Antibody variants against a YARHG domain-containing protein from Rhodobacterales

Target sequence: MMKHILLSMTLLAPTVAAANFVPNLDDTPRICGDRPAKPDWMIDFNVKDAHKVNLVEEMYRAQSLGAVVETGDCSCSTRFPSWAAASDYYFANYAGLGRHEILARTSDYRRTANVHRRAAEPICKAEGNW

Starting antibody Fv, numbered sequentially along each chain: VH: QVQLQESGPGLVKPSETLSLTCTVSGFTERIYEDHWVRQAPGKGLEWLGVIVGGGITDYNTPFTSRLTISVDTSKNQFSLKLSSVTAADTAVYYCARSDDEYFDHWGQGTLVTVSS VL: EIVLTQSPDFQSVTPKEKVTITCRASQSISRDLHWYQQKPDQSPKLLIKHASQSVSGIPSRFSGSGSGTDFTLTINSLEAEDAATYYCQQDYDYPWTFGQGTKLEIK

Predicted structure:
Amino acid sequence: MMKHILLSMTLLAPTVAAANFVPNLDDTPRICGDRPAKPDWMIDFNVKDAHKVNLVEEMYRAQSLGAVVETGDCSCSTRFPSWAAASDYYFANYAGLGRHEILARTSDYRRTANVHRRAAEPICKAEGNW
Amino acid sequence: QVQLQESGPGLVKPSETLSLTCTVSGFTERIYEDHWVRQAPGKGLEWLGVIVGGGITDYNTPFTSRLTISVDTSKNQFSLKLSSVTAADTAVYYCARSDDEYFDHWGQGTLVTVSS
Amino acid sequence: EIVLTQSPDFQSVTPKEKVTITCRASQSISRDLHWYQQKPDQSPKLLIKHASQSVSGIPSRFSGSGSGTDFTLTINSLEAEDAATYYCQQDYDYPWTFGQGTKLEIK
């Protein structure tokens, strides 16, 4: 019965373009095109959980740019590591927190990531990964 | 400084689709939540909906069948389409941006009149 | 849906007086309540965030209080430029909602 097949398609909401991501920045895959994928929970989520996804994204930025600064290496594996470390740390340490505490953590990680960004920029430009 | 600006036709005929675009300018390295809010003449503010990371949307209950919010990442734009409009949809339409909470930034607003 | 009910709908006030506007939520929203000022033909402007936190660039005569379901915006020593419509807004849960507004006029 074709109705059940259509229900399965609509259940998966094959607006695949909408499921990819909607960044505030232009999508620029020109560097390091083979980046690790985000976990599924960070791609398809209820809007009320967006702040949790945002926290892990700032944690990831702080981790990756921090590694560039510490090592002096801006290879693709250093610039774009696996999401597993940030995601696992979030579930171990932050998942039980209330919304406002999560927002406070996001602010702290954003500040850290921006400090690292300033130091990482010349390193990554010299290696062509900026 | 982040800046938002609405654009689109100021006049729309009944039963047609209202279509607006919000252009975001200013440097940012963050993902934000992008909203549409409207205000009928002499009336209060009404939240219409939001688009967040991954193209995930949520719409206010009265609009779930008529409203589409979408984004064009290549142009730093997000848009509103409201189908089957009536005179009740005449309003000033604002785009607004939040960073997980309250509205940090508002566009200037654009009046859309639904009239024959 | 979380309904925000403001009181009063309208108030005519004398300059230098203290003005109090209330916002009541239909369920507890913790401190997830924010206040905006909107002057005629202008976009809303954030006055108070998280029920009681000040916002950079907002005059200190504006203050907020409350938690749970009952919230208050206070304007100490009203100025003529404070004639505007004031809205509360919650972001505790989607859909985000606004109160119906409180219009202040100067007499």
């Amino acid at each position: 019965m074709m109705k059940h097949i259509l229900l399965s398609m609509t259940l998966l909401a094959p607006t695949v373009a909408a499921a990819n991501f909607v960044p505030n920045l232009d999508d620029t895959p020109r560097i390091c095109g083979d980046r690790p994928a985000k976990p599924d929970w960070m791609i398809d989520f209820n809007v009320k959980d967006a702040h949790k996804v945002n926290l892990v994204e700032e944690m990831y930025r702080a981790q990756s740019l921090g590694a560039v600064v510490e090592t002096g290496d801006c290879s693709c594996s250093t610039r774009f590591p696996s999401w597993a470390a940030a995601s696992d740390y979030y579930f171990a340490n932050y998942a039980g927190l209330g919304r406002h505490e999560i927002l406070a953590r996001t602010s702290d990680y954003r500040r850290t990531a921006n400090v690292h960004r300033r130091a990482a920029e010349p390193i990554c430009k010299a290696e062509g990964n900026w | 400084q982040v800046q938002l600006q609405e654009s689109g036709p100021g006049l729309v005929k009944p039963s047609e689709t209202l279509s607006l675009t919000c252009t975001v300018s200013g440097f940012t390295e963050r993902i934000y939540e992008d909203h549409w809010v409207r205000q009928a003449p002499g009336k209060g503010l009404e939240w219409l909906g939001v688009i967040v990371g991954g193209g995930i949307t949520d719409y206010n209950t009265p609009f779930t069948s008529r409203l589409t919010i979408s984004v064009d990442t290549s142009k730093n734009q997000f848009s509103l389409k409201l189908s089957s409009v009536t005179a009740a949809d005449t309003a000033v339409y604002y785009c607004a941006r939040s960073d997980d909470e309250y509205f940090d930034h508002w566009g200037q607003g654009t009046l859309v009149t639904v009239s024959s | 849906e979380i309904v925000l009910t403001q009181s009063p709908d309208f108030q005519s006030v004398t300059p230098k007086e203290k003005v109090t506007i209330t916002c009541r939520a239909s369920q507890s929203i913790s401190r997830d309540l924010h206040w905006y000022q909107q002057k005629p033909d202008q976009s809303p402007k954030l006055l108070i965030k998280h029920a009681s936190q000040s916002v950079s660039g907002i005059p200190s005569r504006f203050s907020g209080s409350g938690s749970g379901t009952d919230f208050t915006l206070t304007i100490n020593s009203l100025e003529a430029e404070d004639a505007a419509t004031y809205y509360c807004q919650q972001d505790y849960d989607y859909p985000w909602t606004f109160g119906q507004g409180t219009k202040l006029e100067i007499k």

Every structure and binding outcome here is computed rather than measured.

1. Would mutating heavy-chain glycine 54 to alanine and aspartate 99 to glycine improve on the reference, here the starting design? Prediction: No, the reference binds better. Neither design is placed reliably on the target, so contacts cannot explain the difference.

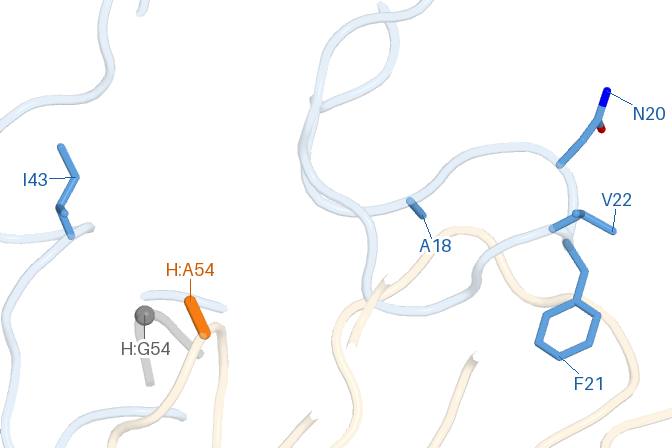
Heavy-chain glycine 54 to alanine, with the old residue gray, the new one orange, and target residues including Phe21 and Ile43 blue. These views use one predicted model apiece and draw its polar contacts as dashes; the discussion ignores those that don't recur across predictions.

2. Does mutating heavy-chain aspartate 100 to glycine, with light-chain aspartate 91 to asparagine and tyrosine 94 to valine, help, hurt or do neither? Prediction: It hurts. Two negative charges and an aromatic ring go, but without a dependable pose the cause is unclear.

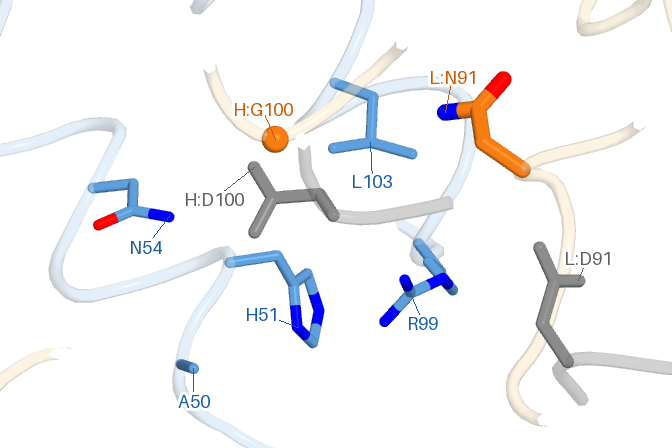
Heavy-chain aspartate 100 to glycine and light-chain aspartate 91 to asparagine, with target His51, Asn54 and Arg99.

3. What is the binding outcome of heavy-chain glutamate 29 to proline and arginine 30 to tyrosine? Prediction: A reduction. Proline may restrict the CDR-H1 backbone unfavorably, although the pose remains too uncertain to tell.

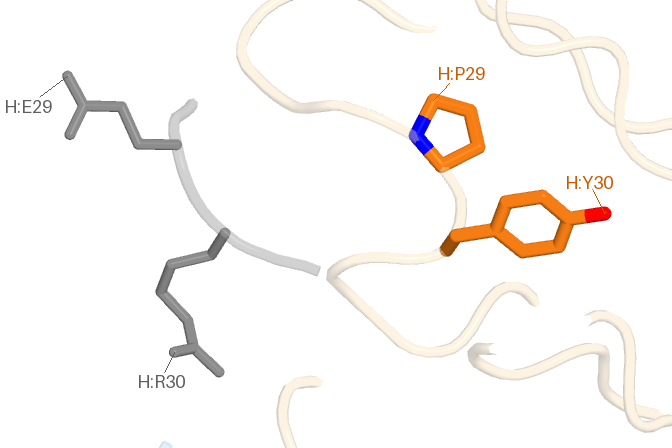
Heavy-chain glutamate 29 to proline and arginine 30 to tyrosine, with the reference overlaid on the variant's pose.

4. Would a variant with heavy-chain glycine 55 to methionine and isoleucine 56 to phenylalanine be preferred? Prediction: No, the starting design binds better and remains the reference. Both mutations add hydrophobic bulk to CDR-H2, but no trustworthy contacts account for the result.

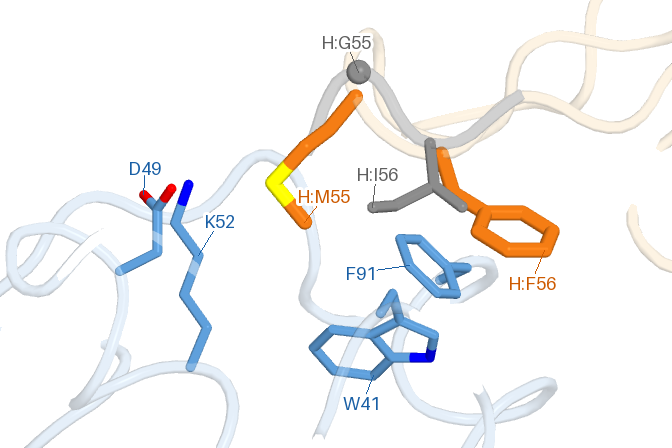
Heavy-chain glycine 55 to methionine and isoleucine 56 to phenylalanine, with target Trp41, Lys52 and Phe91.

5. How does heavy-chain glutamate 29 to aspartate with isoleucine 31 to phenylalanine rate: helpful, harmful or neutral? Prediction: Helpful, and this variant becomes the reference. A credible pose appears, in which heavy-chain Asp29 forms salt bridges with target Arg61 and Arg117, while heavy-chain Phe31 rests against target Pro23 and Glu57. The shorter acid may position its charge better, and the ring offers a broad packing surface, but neither CDR-H1 mutation can be credited alone.

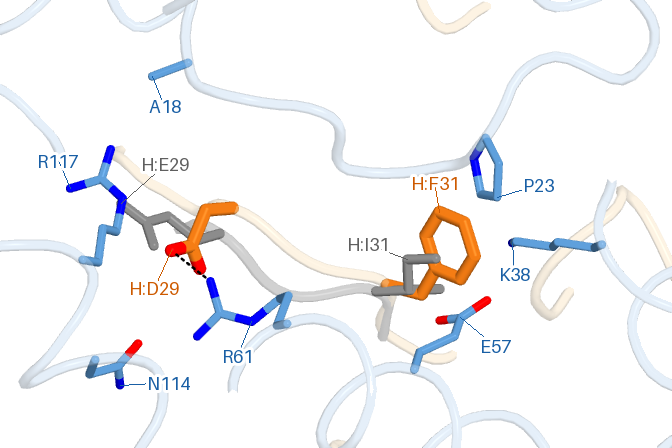
Heavy-chain glutamate 29 to aspartate and isoleucine 31 to phenylalanine, with target Pro23, Glu57, Arg61 and Arg117.

6. What follows from heavy-chain glycine 55 to valine and aspartate 58 to arginine, plus light-chain aspartate 32 to glutamate? Prediction: A large reduction in binding. In the reference, heavy-chain Gly55 grazes target Leu25, heavy-chain Asp58 lies against target Val47, and light-chain Asp32 forms a salt bridge with target Arg99. The variant has no reliable placement, perhaps because longer side chains and a reversed charge disturb these contacts.

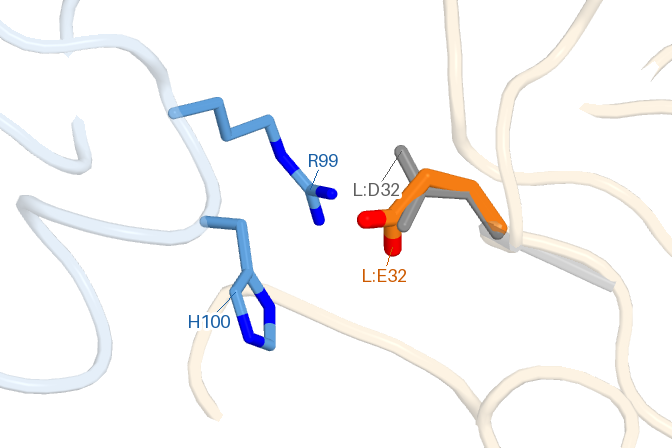
Light-chain aspartate 32 to glutamate, overlaid on the reference pose, with target Arg99 and His100.

7. Would light-chain tyrosine 94 to aspartate be preferred for engaging the target? Prediction: No, the reference binds far better. This CDR-L3 tyrosine packs against target Val47 and Lys48, and without it the pose becomes uncertain. An acid might seem a good partner for lysine, but the site probably needs a ring to cover the valine and the lysine's hydrocarbon stem.

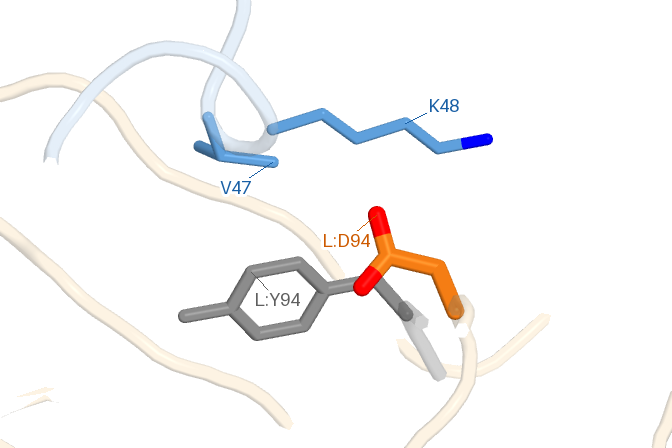
Light-chain tyrosine 94 to aspartate, overlaid on the reference pose, with target Val47 and Lys48.

8. Is light-chain aspartate 32 to glutamate alone helpful, harmful or neutral? Prediction: Harmful. The CDR-L1 aspartate pairs with target Arg99, whereas glutamate yields no dependable pose. The charge is unchanged, so length appears to matter. The loss is smaller than in variant 6, suggesting that the heavy-chain mutations there added to the damage.

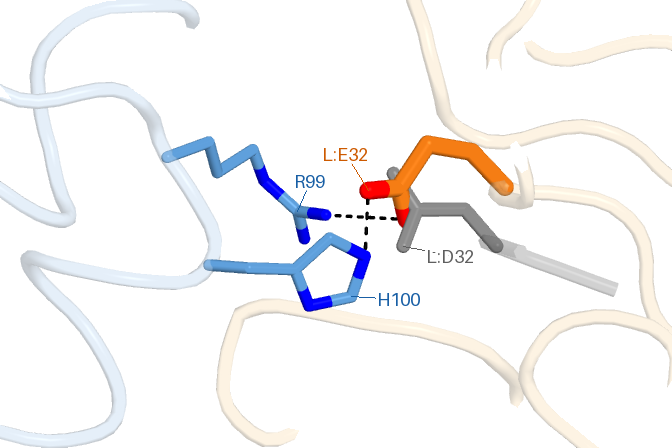
Light-chain aspartate 32 to glutamate, with target Arg99 and His100.

9. What does heavy-chain aspartate 100 to asparagine do to binding? Prediction: It improves it, making this the reference. Both versions of this CDR-H3 residue pack against target His51 and Leu103, hydrogen-bond to target Asn54, and make a backbone hydrogen bond with target Arg99. The contacts therefore do not explain the gain, though a neutral amide may cost less to shield from water than a charged acid.

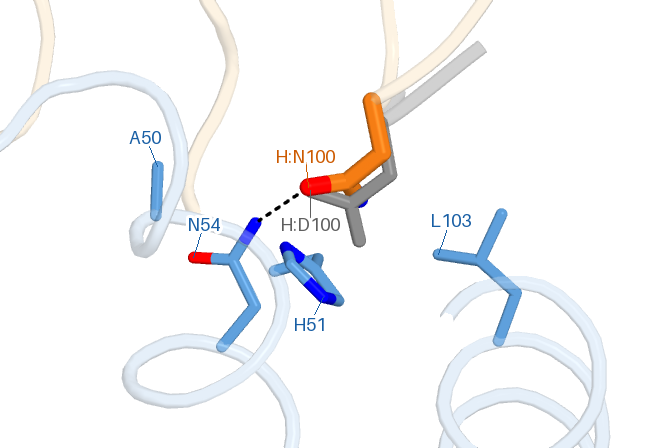
Heavy-chain aspartate 100 to asparagine, with target His51, Asn54 and Leu103.

10. Would heavy-chain tyrosine 32 to tryptophan with glutamate 101 to aspartate be favored over the reference? Prediction: No, the reference binds much better. Heavy-chain Tyr32 brushes target Asn20, while tryptophan finds no lasting partner. Heavy-chain Glu101 lightly touches target Arg99, His100 and Leu103, while aspartate packs against only the leucine. The pose shifts and heavy-chain Val24 loses target Phe21, so the cost may extend beyond the mutated sites.

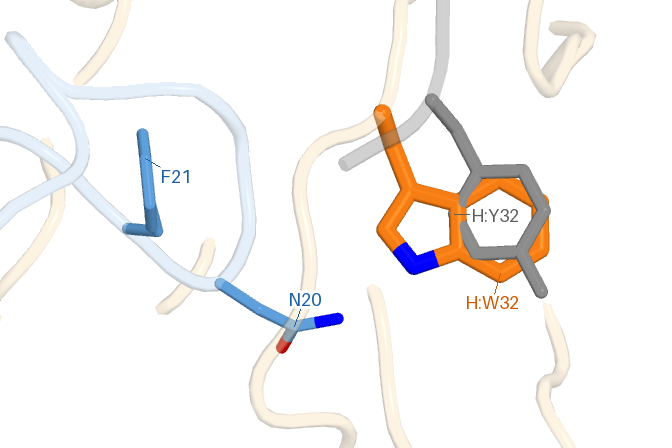
Heavy-chain tyrosine 32 to tryptophan, with target Asn20 and Phe21.

11. Do heavy-chain arginine 30 to aspartate, phenylalanine 31 to tyrosine and glycine 53 to asparagine help, hurt or do neither? Prediction: They help, and all three enter the reference. Heavy-chain Arg30 sits against the equally positive target Arg110, so replacing it plausibly relieves repulsion, even though the aspartate has no steady partner. The ring at heavy-chain position 31 moves from target Val22, its contact in the previous reference, to target Asn54. Heavy-chain position 53 gives up a faint touch on target Phe45. The pose also shifts, parting heavy-chain Val52 from target Val47 and Ala50, and the gain cannot be assigned to one mutation.

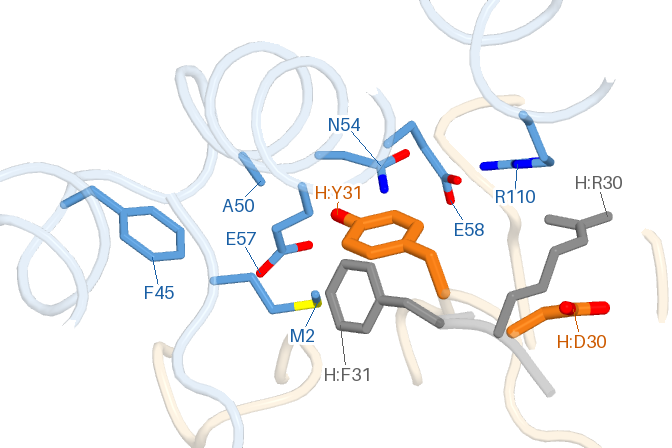
Heavy-chain arginine 30 to aspartate and phenylalanine 31 to tyrosine, with target Asn54, Glu57 and Arg110.

12. What is the outcome of heavy-chain glycine 55 to aspartate, with light-chain aspartate 32 to histidine and tyrosine 94 to leucine? Prediction: A large reduction in binding. Heavy-chain Gly55 has no regular target contact, but light-chain Asp32 pairs with target Arg99 and both hydrogen-bonds and packs with target His100. Removing that acid, along with the ring over target Val47 and Lys48, may be why no convincing pose remains.

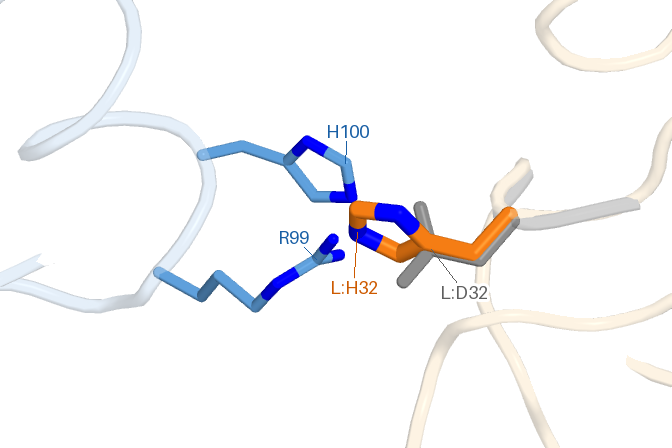
Light-chain aspartate 32 to histidine, overlaid on the reference pose, with target Arg99 and His100.

13. Would heavy-chain glycine 54 to alanine, aspartate 58 to tyrosine and asparagine 100 to glutamine be preferred? Prediction: No, the reference binds better. The antibody sits differently: heavy-chain Ala54 gains contact with target Val53, while heavy-chain position 58 trades target Val47 for glancing contacts with target Asn54, Leu103 and Thr106. Heavy-chain Gln100 leaves the site at target His51 and Leu103 for target Arg61, Arg110, Asn114 and Arg117. Its new hydrogen bonds and packing apparently do not make up for the original arrangement.

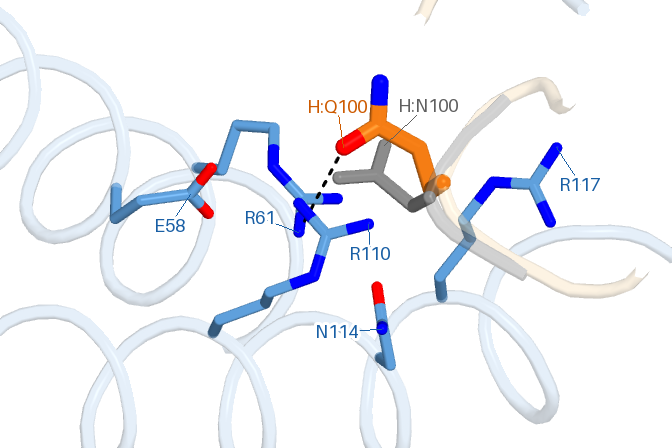
Heavy-chain asparagine 100 to glutamine, with the reference overlaid on the variant's pose beside target Arg61, Arg110, Asn114 and Arg117.

14. How does binding respond to heavy-chain valine 52 to threonine, glycine 54 to leucine and threonine 57 to glycine? Prediction: It falls sharply. In a different pose, heavy-chain position 52 loses its packing with target Phe45, and heavy-chain position 57 its light contact with target Val47. Heavy-chain Leu54 meets target Glu57 where glycine had no partner, probably a poor exchange for a match between nonpolar surfaces.

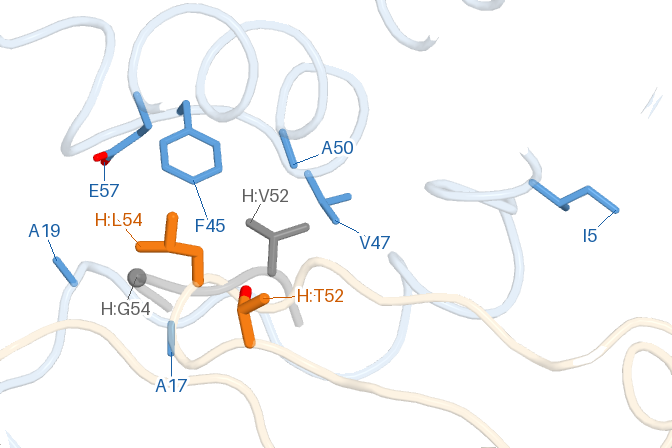
Heavy-chain valine 52 to threonine and glycine 54 to leucine, with target Phe45, Val47 and Glu57.

15. Are heavy-chain valine 52 to isoleucine and isoleucine 56 to methionine helpful, harmful or neutral? Prediction: Very harmful. Both original CDR-H2 residues press against target Phe45, and the variant cannot be placed reliably. The replacements are also hydrophobic, which suggests that size and branching matter at one or both positions.

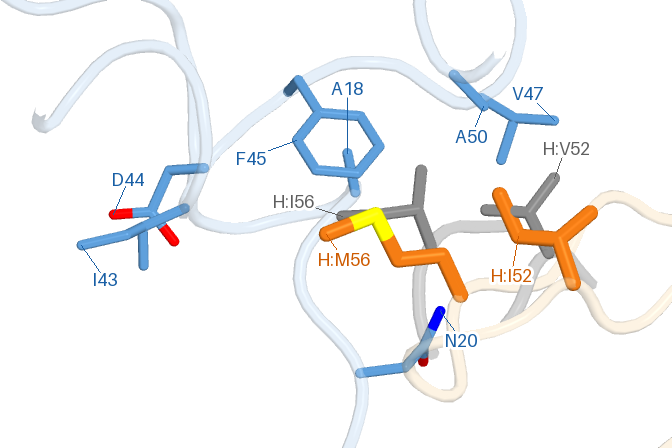
Heavy-chain valine 52 to isoleucine and isoleucine 56 to methionine, with target Ile43, Phe45 and Val47.

The best design overall is variant 11: VH: QVQLQESGPGLVKPSETLSLTCTVSGFTDDYYEDHWVRQAPGKGLEWLGVIVNGGITDYNTPFTSRLTISVDTSKNQFSLKLSSVTAADTAVYYCARSDNEYFDHWGQGTLVTVSS VL: EIVLTQSPDFQSVTPKEKVTITCRASQSISRDLHWYQQKPDQSPKLLIKHASQSVSGIPSRFSGSGSGTDFTLTINSLEAEDAATYYCQQDYDYPWTFGQGTKLEIK

It carries heavy-chain Asp29, Asp30, Tyr31, Asn53 and Asn100. It is predicted to bind far better than the start, with moderate confidence in the modelled interface.

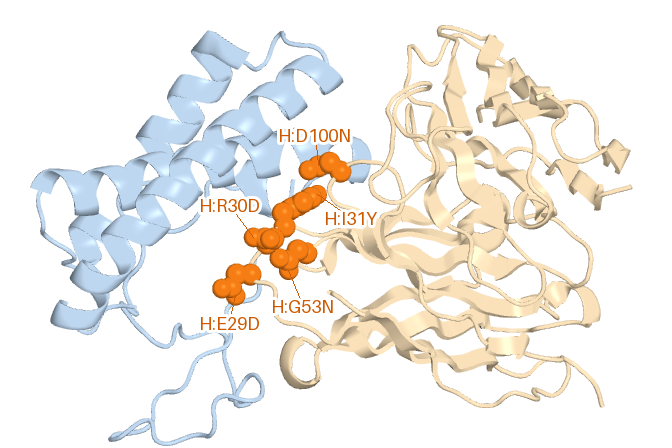
The final complex, with the target pale blue, the antibody pale orange, and side chains that differ from the start as orange spheres.

Against this target, the predictions favor aspartates facing its arginines: heavy-chain Asp29 at target Arg117, heavy-chain Asp99 at target Arg110, and light-chain Asp32 and Asp91 at target Arg99. Of these, only light-chain Asp32 is tested alone. Beside target His51, Asn54 and Leu103, they prefer a neutral amide, heavy-chain Asn100, to an acid.

For packing, they favor aromatic rings at light-chain Tyr94, over target Val47 and Lys48, and heavy-chain Tyr31, against target Asn54. The branched, nonpolar heavy-chain Val52 and Ile56 suit target Phe45. Heavy-chain Asp58, Glu101 and framework Thr73 complete the modelled interface at target Val47, Leu103 and Phe21, respectively.

The predictions disfavor lengthening light-chain Asp32 or replacing light-chain Tyr94 with a small acid. Less certainly, since the evidence comes from combined mutations, they also disfavor a positive charge near target Arg110 and reshaping the side chains around target Phe45.